The binder covers a largely hydrophobic surface of a GNAT family N-acetyltransferase from Aquimarina, made up of the N-terminus, one face of a helix, and neighboring strands and loops. It is a 112-residue nanobody, numbered sequentially rather than by an antibody scheme. All structures and changes in binding described here are computed, and none has been checked by experiment.

Target sequence: MLQLYKKTAEVDDGIIRNTNEVNLQYISQFLENSIDNGHVLIALIHHKIVGEIHAYTPSIYTFQHILTDITIVVDPNHLKKGIGRKLFELFLEDVKTDVTHIFRIELYTREHNDRNVKFYKSLSFINEGRQKDKIFISNSNLKPHYIWLGSILIINRTHLDFFHLTKKLRFFCRKL

Starting nanobody: EVQLVESGGGLVQAGGSLRLSCVASGITIRTELMAWYRQPPGNERDWVATIYRDDTEYADSVKGRFTVSRDNAKNTLYLQMNSLEPEDTATYYCWDLIRNIWGQGTLVTVSS

Co-folded model of the target and the binder:
């Protein structure tokens, strides 16, 4: 896990965190949050971690129906093999079937990252807006940097589905 | 330095049982995310089971036959294997997912 995130942090527009922010404490914290109050999937090729996706619910009671802070990473050496799409599709399917208290999944990405924006739209995420100047880039040009805000709603659930399918263990190693 | 050492493999008859051990050093496994994998001869490593705190998950091929547990006092992860089949023949590995650290493996051979 740690090496996957370090490789991704070194690639332009890979993840928001820089390489100095990627450490064992960061990895452990998002896994804890995602296992306890979210969902996480890992892709393996030949016992090597080549991709990971996670999200978790905010600690605010009125947001308990939301997964946010979606992070997806794919090993830069394994790009264009459909790993990212497969992970995201499986993640969405797991939430629909097994994380049944979730009705909204939200994310953000850099607006100029056309690849990511097109990718999320292809997964049926809709644009809900943009945030100006949220990203600090000390070596950037003078043009504004925007965050694209996307969401997907899980519409096929009823308000009366209170069966409290608590998902204490959504973390597992999956062979893709 | 983190090290994982598997033991308890060997030759067993079909329908038999074995318990594998994975002793950790350099980490405390009490809350760590740990997994068991196996590599059948001439094949890739396959996921067997995952444990995080008290939560466990199993591959469909081993569910109901295999049980993961840990002994926090001994800093040891266990894999209890019951009702063994020839298809369970493999080298079994324990894995620290966060650090991507594997043990050296322990061979299990199930004879028919």
């Amino acid at each position: 896990m740690l090496q996957l995130y370090k490789k991704t942090a070194e690639v332009d527009d890979g993840i928001i965190r820089n390489t100095n922010e990627v450490n064992l404490q960061y990895i452990s914290q998002f896994l804890e949050n995602s296992i306890d109050n979210g969902h996480v999937l890992i892709a393996l090729i030949h016992h090597k971690i080549v991709g990971e996706i996670h999200a978790y619910t905010p600690s605010i009671y009125t947001f308990q129906h939301i997964l946010t802070d979606i992070t997806i990473v794919v090993d830069p050496n394994h790009l264009k093999k459909g790993i990212g799409r497969k992970l995201f599709e499986l993640f969405l399917e797991d939430v629909k079937t097994d994380v049944t208290h979730i009705f909204r999944i939200e994310l953000y990405t850099r607006e100029h990252n056309d690849r990511n924006v097109k990718f999320y739209k292809s997964l049926s995420f809709i644009n809900e807006g943009r945030q100006k100047d949220k990203i600090f880039i000390s070596n950037s040009n003078l043009k504004p940097h925007y965050i694209w805000l996307g969401s997907i709603l899980i519409i096929n659930r009823t308000h009366l589905d209170f069966f409290h399918l608590t998902k204490k263990l959504r973390f597992f190693c999956r062979k893709l | 330095e983190v090290q994982l050492v598997e033991s308890g493999g060997g030759l067993v008859q079909a329908g038999g049982s074995l318990r594998l051990s994975c002793v950790a050093s350099g980490i405390t496994i009490r809350t760590e995310l740990m997994a068991w994998y196996r590599q059948p001869p001439g094949n890739e490593r396959d996921w067997v089971a995952t444990i995080y705190r008290d939560d466990t998950e199993y591959a469909d091929s081993v569910k109901g036959r295999f049980t993961v547990s840990r002994d926090n006092a001994k800093n040891t992860l266990y894999l209890q294997m019951n009702s063994l089949e020839p298809e369970d023949t493999a080298t079994y590995y324990c894995w620290d997912l966060i650090r991507n650290i594997w043990g050296q493996g322990t061979l299990v051979t199930v004879s028919s």

Each step mutates the baseline, the best nanobody so far, and is compared with it.

## Step 1: positions 33, 97 and 99

Histidine goes in place of Leu33, threonine in place of Leu97 and lysine in place of Arg99. Leu97 packs against target Ile42 and Phe171 and shares a backbone hydrogen bond with Met1; the other two only graze the target. The variant ranks worse. It has no reliable pose, and no single mutation can be blamed.

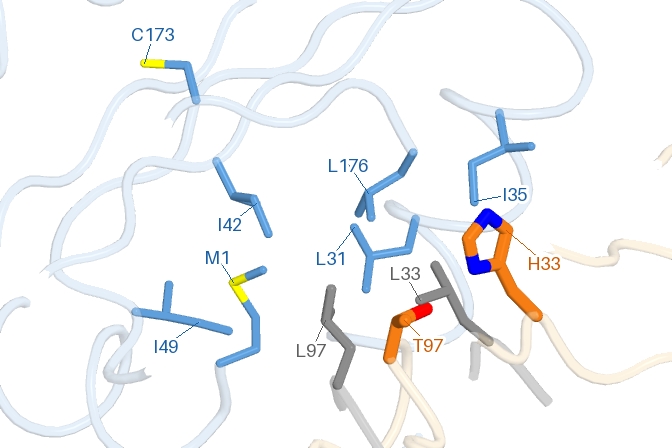
Thr97 and His33 near target Met1, Leu31, Ile35 and Ile42, with old side chains gray, new ones orange and target residues blue. In every panel, a dashed line is a polar contact in that particular model; some don't hold up in repeat predictions, and the text doesn't count them.

## Step 2: positions 55, 57 and 98

Glutamate replaces Asp55, methionine Glu57 and aspartate Ile98. The first two positions contact target Leu169, while Ile98 lies against target Ile27, Ser28 and Leu31. The calculation disfavors the combination. Its placement is uncertain; burying a charge at 98 is one possible cause.

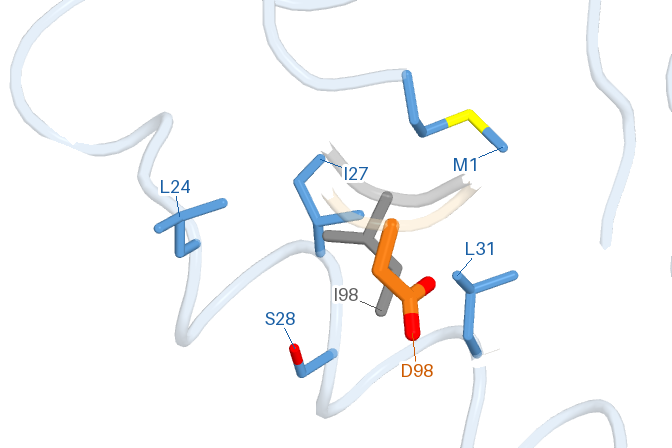
Aspartate in place of Ile98, overlaid on the earlier pose, near target Ile27, Ser28 and Leu31.

## Step 3: position 57

Tryptophan goes in place of CDR2's Glu57, which rests on target Leu169. It outperforms in silico and becomes the baseline. The indole reaches target Ile35 as well as Leu169, probably covering these hydrophobic residues better than a carboxylate can.

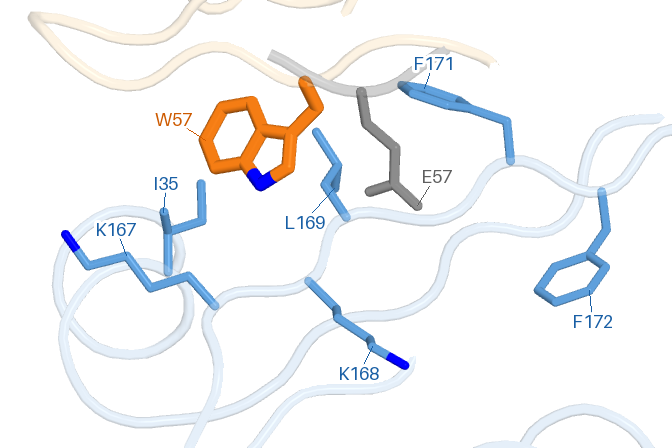
Tryptophan in place of Glu57, near target Ile35 and Leu169.

## Step 4: position 53

Histidine replaces CDR2's Arg53, which forms a salt bridge with target Glu32. The predicted loss is large. No dependable pose emerges, plausibly because the shorter, mostly neutral histidine cannot sustain that pairing.

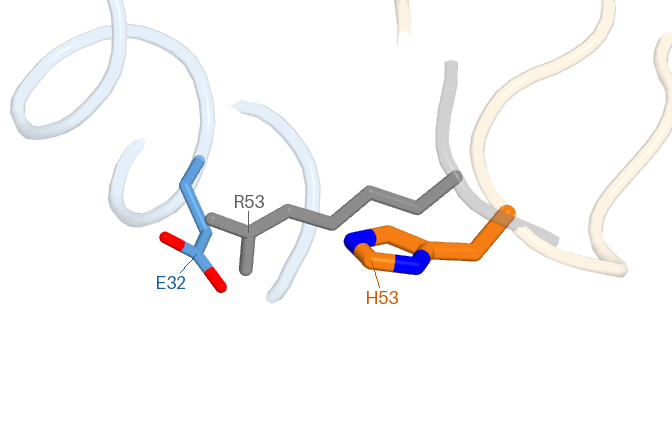
Histidine in place of Arg53, near target Glu32.

## Step 5: position 99

Serine goes in place of CDR3's Arg99, which leans on target Leu24. The variant is inferior by the score. Serine makes no lasting contact, suggesting that arginine's long aliphatic stem supplies useful packing.

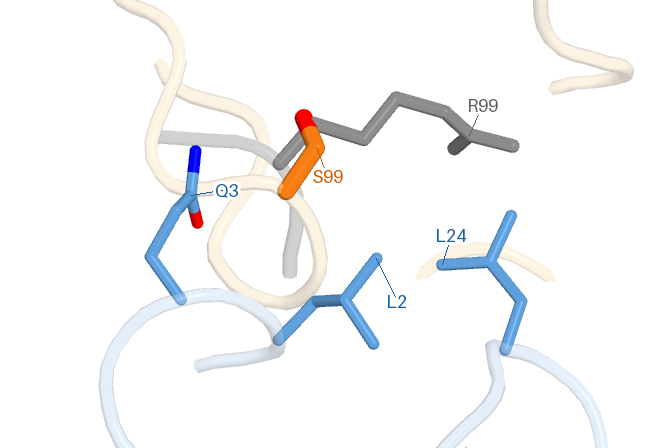
Serine in place of Arg99, near target Leu2, Gln3 and Leu24.

## Step 6: positions 52, 55 and 97

Asparagine replaces Tyr52, serine Asp55 and methionine Leu97. Tyr52 lies on the target helix, Asp55 pairs with target Lys167, and Leu97 contacts target Ile49 and Phe171. The variant ranks far worse. Without a trustworthy pose, the three effects cannot be separated.

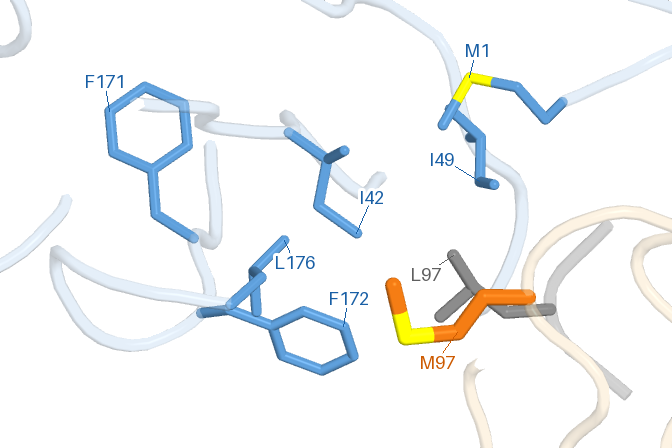
Methionine in place of Leu97, near target Met1, Ile49 and Phe171.

## Step 7: position 52

Phenylalanine goes in place of Tyr52, which contacts target Glu32 and Ile35 and hydrogen-bonds to the Ser28 backbone. The calculation favors it, and it is carried forward. The hydrogen bond disappears, but both Phe52 and binder Leu33 now pack against target Leu31. Removing the hydroxyl apparently allows a closer nonpolar fit.

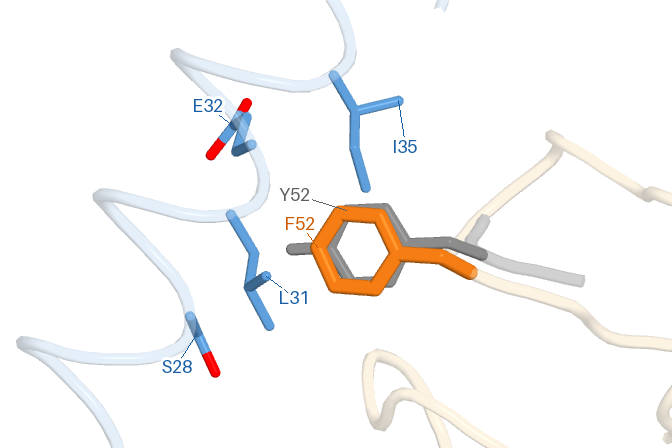
Phenylalanine in place of Tyr52, near target Ser28, Leu31, Glu32 and Ile35.

## Step 8: position 55

Lysine replaces Asp55, which pairs with target Lys167 but sits near the like-charged target Asp36. The ranking is essentially unchanged, so Asp55 stays. Lysine pairs with Asp36 and touches target Ile35, seemingly trading one salt bridge for another.

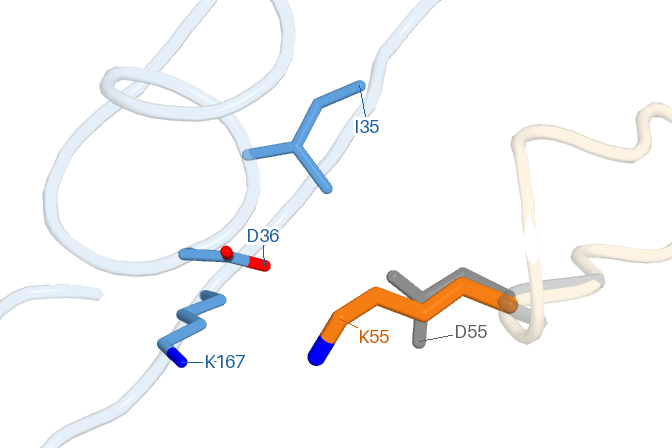
Lysine in place of Asp55, near target Ile35, Asp36 and Lys167.

## Step 9: position 52

Glutamine goes in place of Phe52, which covers target Leu31, Glu32 and Ile35. It underperforms by a wide margin in silico. The complex cannot be placed with confidence; a flexible amide is probably a poor substitute for a ring on this patch.

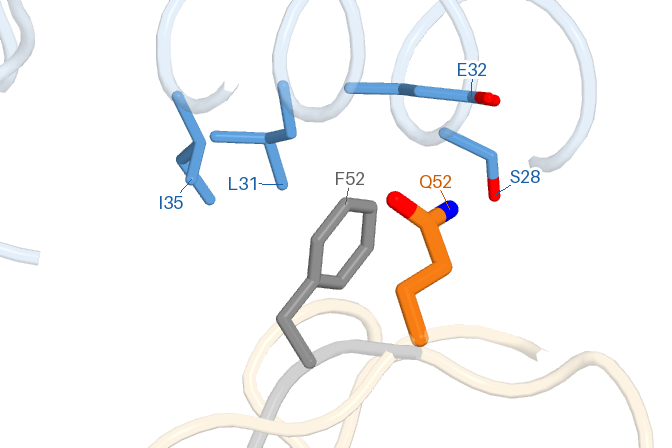
Glutamine in place of Phe52, near target Leu31, Glu32 and Ile35.

## Step 10: position 95

Tyrosine replaces CDR3's Trp95, which sits against target Leu44 and Ile49. The result is a predicted loss. Tyrosine only brushes those residues and target His47, so the smaller ring likely underfills the site.

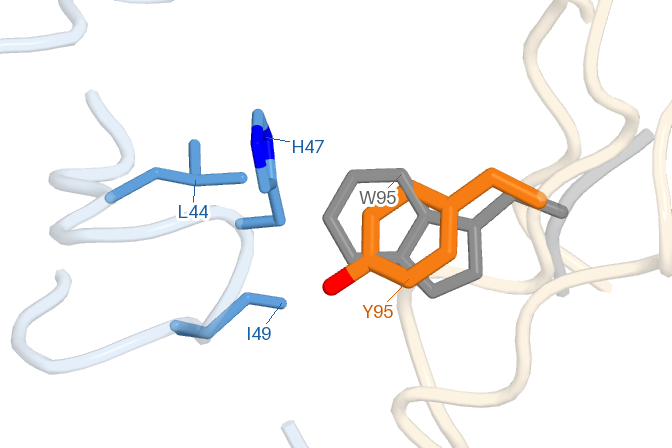
Tyrosine in place of Trp95, near target Leu44, His47 and Ile49.

## Step 11: position 100

Glutamate goes in place of CDR3's Asn100, which has only marginal contact with target His47. The variant is superior by the score and becomes the baseline. Glu100 packs against target Ile49, perhaps thanks to its extra length.

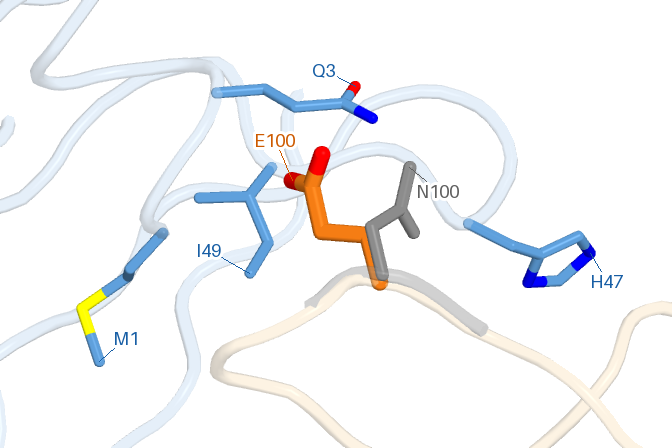
Glutamate in place of Asn100, near target Met1, Gln3, His47 and Ile49.

## Step 12: positions 55, 57 and 99

Tryptophan replaces Asp55, valine Trp57 and isoleucine Arg99. The old residues contact target Lys167, Ile35 with Leu169, and Leu24, respectively. The variant ranks about level and is not kept. Val57 loses contact and Ile99 makes little, but Trp55 spans target Ile35 and Lys167 through Leu169, possibly taking over the role of Trp57.

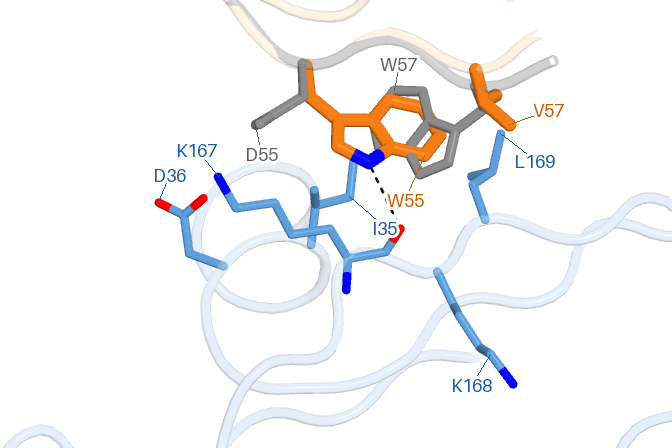
Trp55 and Val57 near target Ile35, Lys167, Lys168 and Leu169.

## Step 13: position 31

Serine goes in place of CDR1's Thr31, which skims target Ser28. The calculation shows no clear preference, and threonine stays. Serine has no persistent contact, so the lost methyl group seems to matter little.

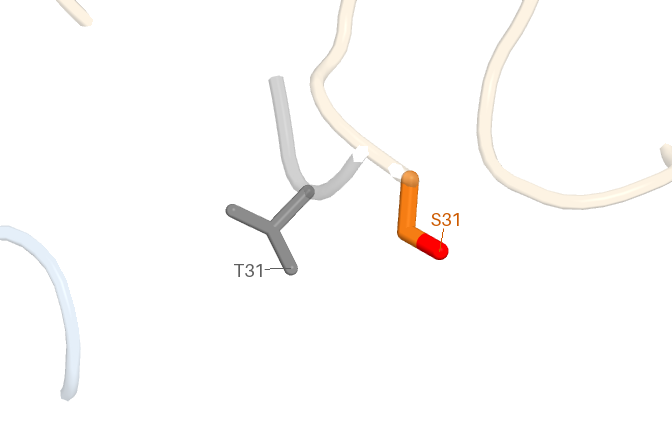
Serine in place of Thr31, with no target residue close enough to draw.

## Step 14: position 57

Aspartate replaces Trp57, which lies across target Ile35 and Leu169. The variant ranks worse. Aspartate hardly reaches target Leu169 and Phe171, and a salt bridge gained between binder Arg53 and target Asp36 apparently cannot offset the lost packing.

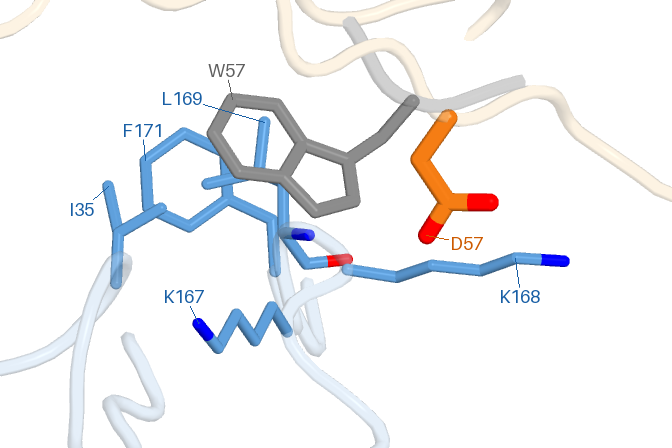
Aspartate in place of Trp57, near target Ile35, Leu169 and Phe171.

## Step 15: position 57

Glutamate, the starting residue, goes in place of Trp57 on the same target pair. The calculation strongly disfavors it. Glu57 contacts target Lys168 instead, while binder Leu33 loses target Leu31 and binder Asp55 loses target Lys167. This wider loosening may explain the large penalty.

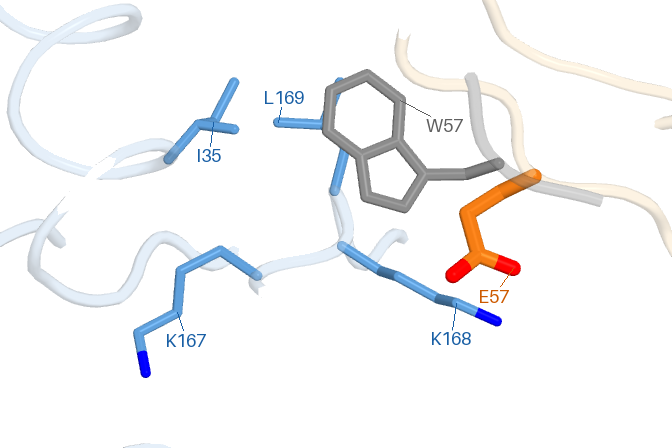
Glutamate in place of Trp57, near target Ile35, Lys168 and Leu169.

## Step 16: positions 33, 50 and 52

Phenylalanine replaces Leu33, proline Thr50 and leucine Phe52. Leu33 and Phe52 meet the target helix around Leu31, and Thr50 touches target Leu169. The variant is far inferior by the score. Phe33 takes over the helix contacts, Leu52 shifts toward target Leu169, and binder Trp47 and Trp57 lose target Phe171 and Ile35, respectively. Proline may also strain its strand, but no cause is isolated.

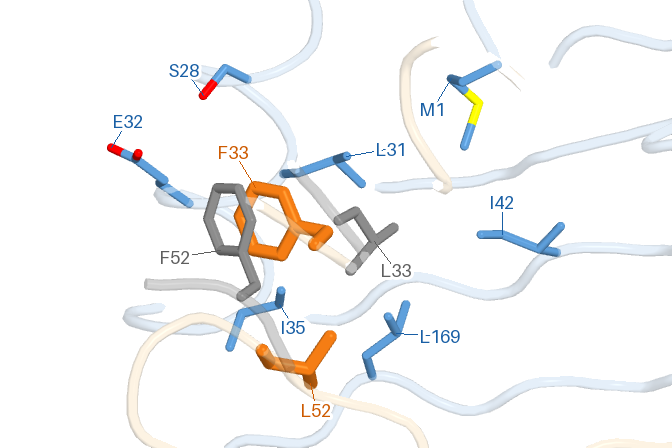
Phe33 and Leu52 near target Leu31, Glu32, Ile35 and Leu169.

## Step 17: positions 55, 95 and 99

Tyrosine replaces Asp55, serine Trp95 and leucine Arg99. The old residues engage target Lys167, Leu44 with Ile49, and Leu24, respectively. The combination underperforms in silico. Tyr55 hydrogen-bonds to target Asp36, but Ser95 loses contact, Leu99 retains little, and binder Glu100 leaves target Ile49. Step 10 makes the loss of Trp95 a likely contributor.

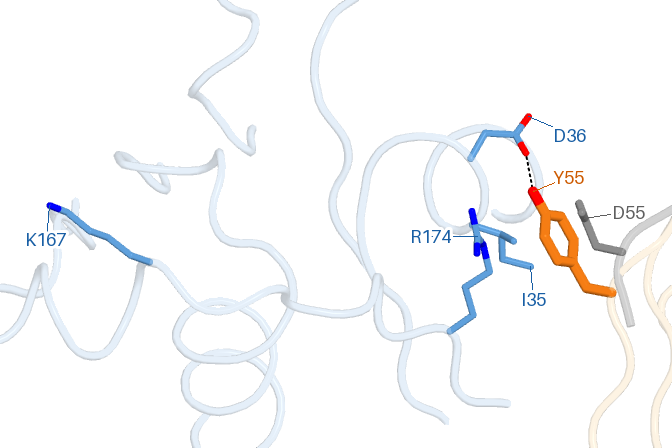
Tyrosine in place of Asp55, near target Ile35, Asp36 and Lys167.

## Step 18: positions 32, 50 and 97

Serine goes in place of both binder Glu32 and Thr50, and valine in place of Leu97. Glu32 has no stable contact, Thr50 touches target Leu169, and Leu97 engages target Met1 and Phe171. The result is a predicted gain, and all three are kept. Val97 preserves those contacts, while the serines make only glancing ones. Binder Thr31, Arg53 and Ile98 gain contacts with target Ser28, Asp36 and Leu24, respectively. Smaller side chains may let the loops settle closer, though the credit cannot be assigned.

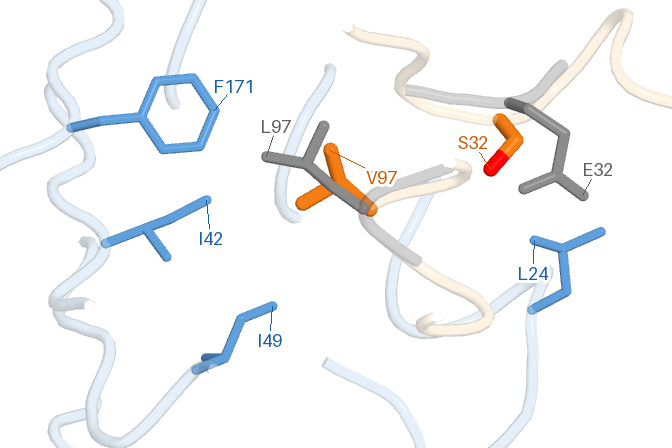
Val97 and Ser32 near target Leu24, Ile42, Ile49 and Phe171.

## The resulting design

The best design carries Ser32, Ser50, Phe52, Trp57, Val97 and Glu100. It ranks far better than the start, with a confidently modelled interface.

Final nanobody: EVQLVESGGGLVQAGGSLRLSCVASGITIRTSLMAWYRQPPGNERDWVASIFRDDTWYADSVKGRFTVSRDNAKNTLYLQMNSLEPEDTATYYCWDVIREIWGQGTLVTVSS

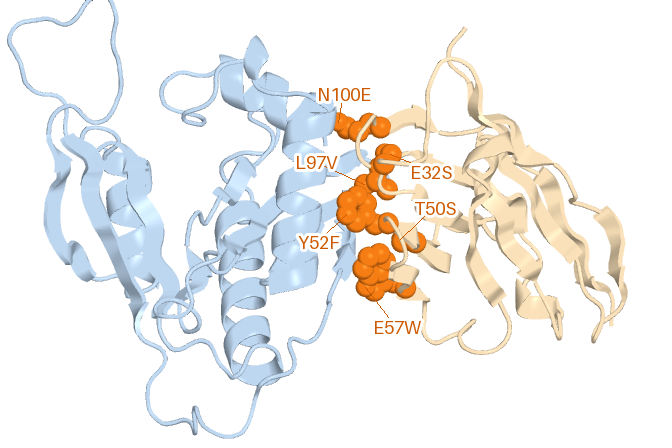
The whole complex, with the target pale blue, the binder pale orange and side chains that differ from the start as orange spheres.

## What the target wants

The predictions favor aromatic side chains on the hydrophobic patches: binder Phe52 over target Leu31 and Ile35, Trp57 across target Ile35 and Leu169, and Trp95 on target Leu44 and Ile49. Binder Arg53 supplies a long, positive partner for target Glu32 and Asp36.

In the final model, CDR3 also holds the target's N-terminus. Binder Val97 and Ile98 make backbone hydrogen bonds there and pack nonpolar side chains against target Phe171 and the helix, respectively. Binder Glu100 hydrogen-bonds to the backbone of target Met1 through Leu4, and Arg99 reaches target Leu24.

Binder position 31 tolerates serine, and 55 tolerates either charge. The calculations argue against glutamine at 52, histidine at 53, acidic residues at 57, a smaller side chain at 95 and serine at 99.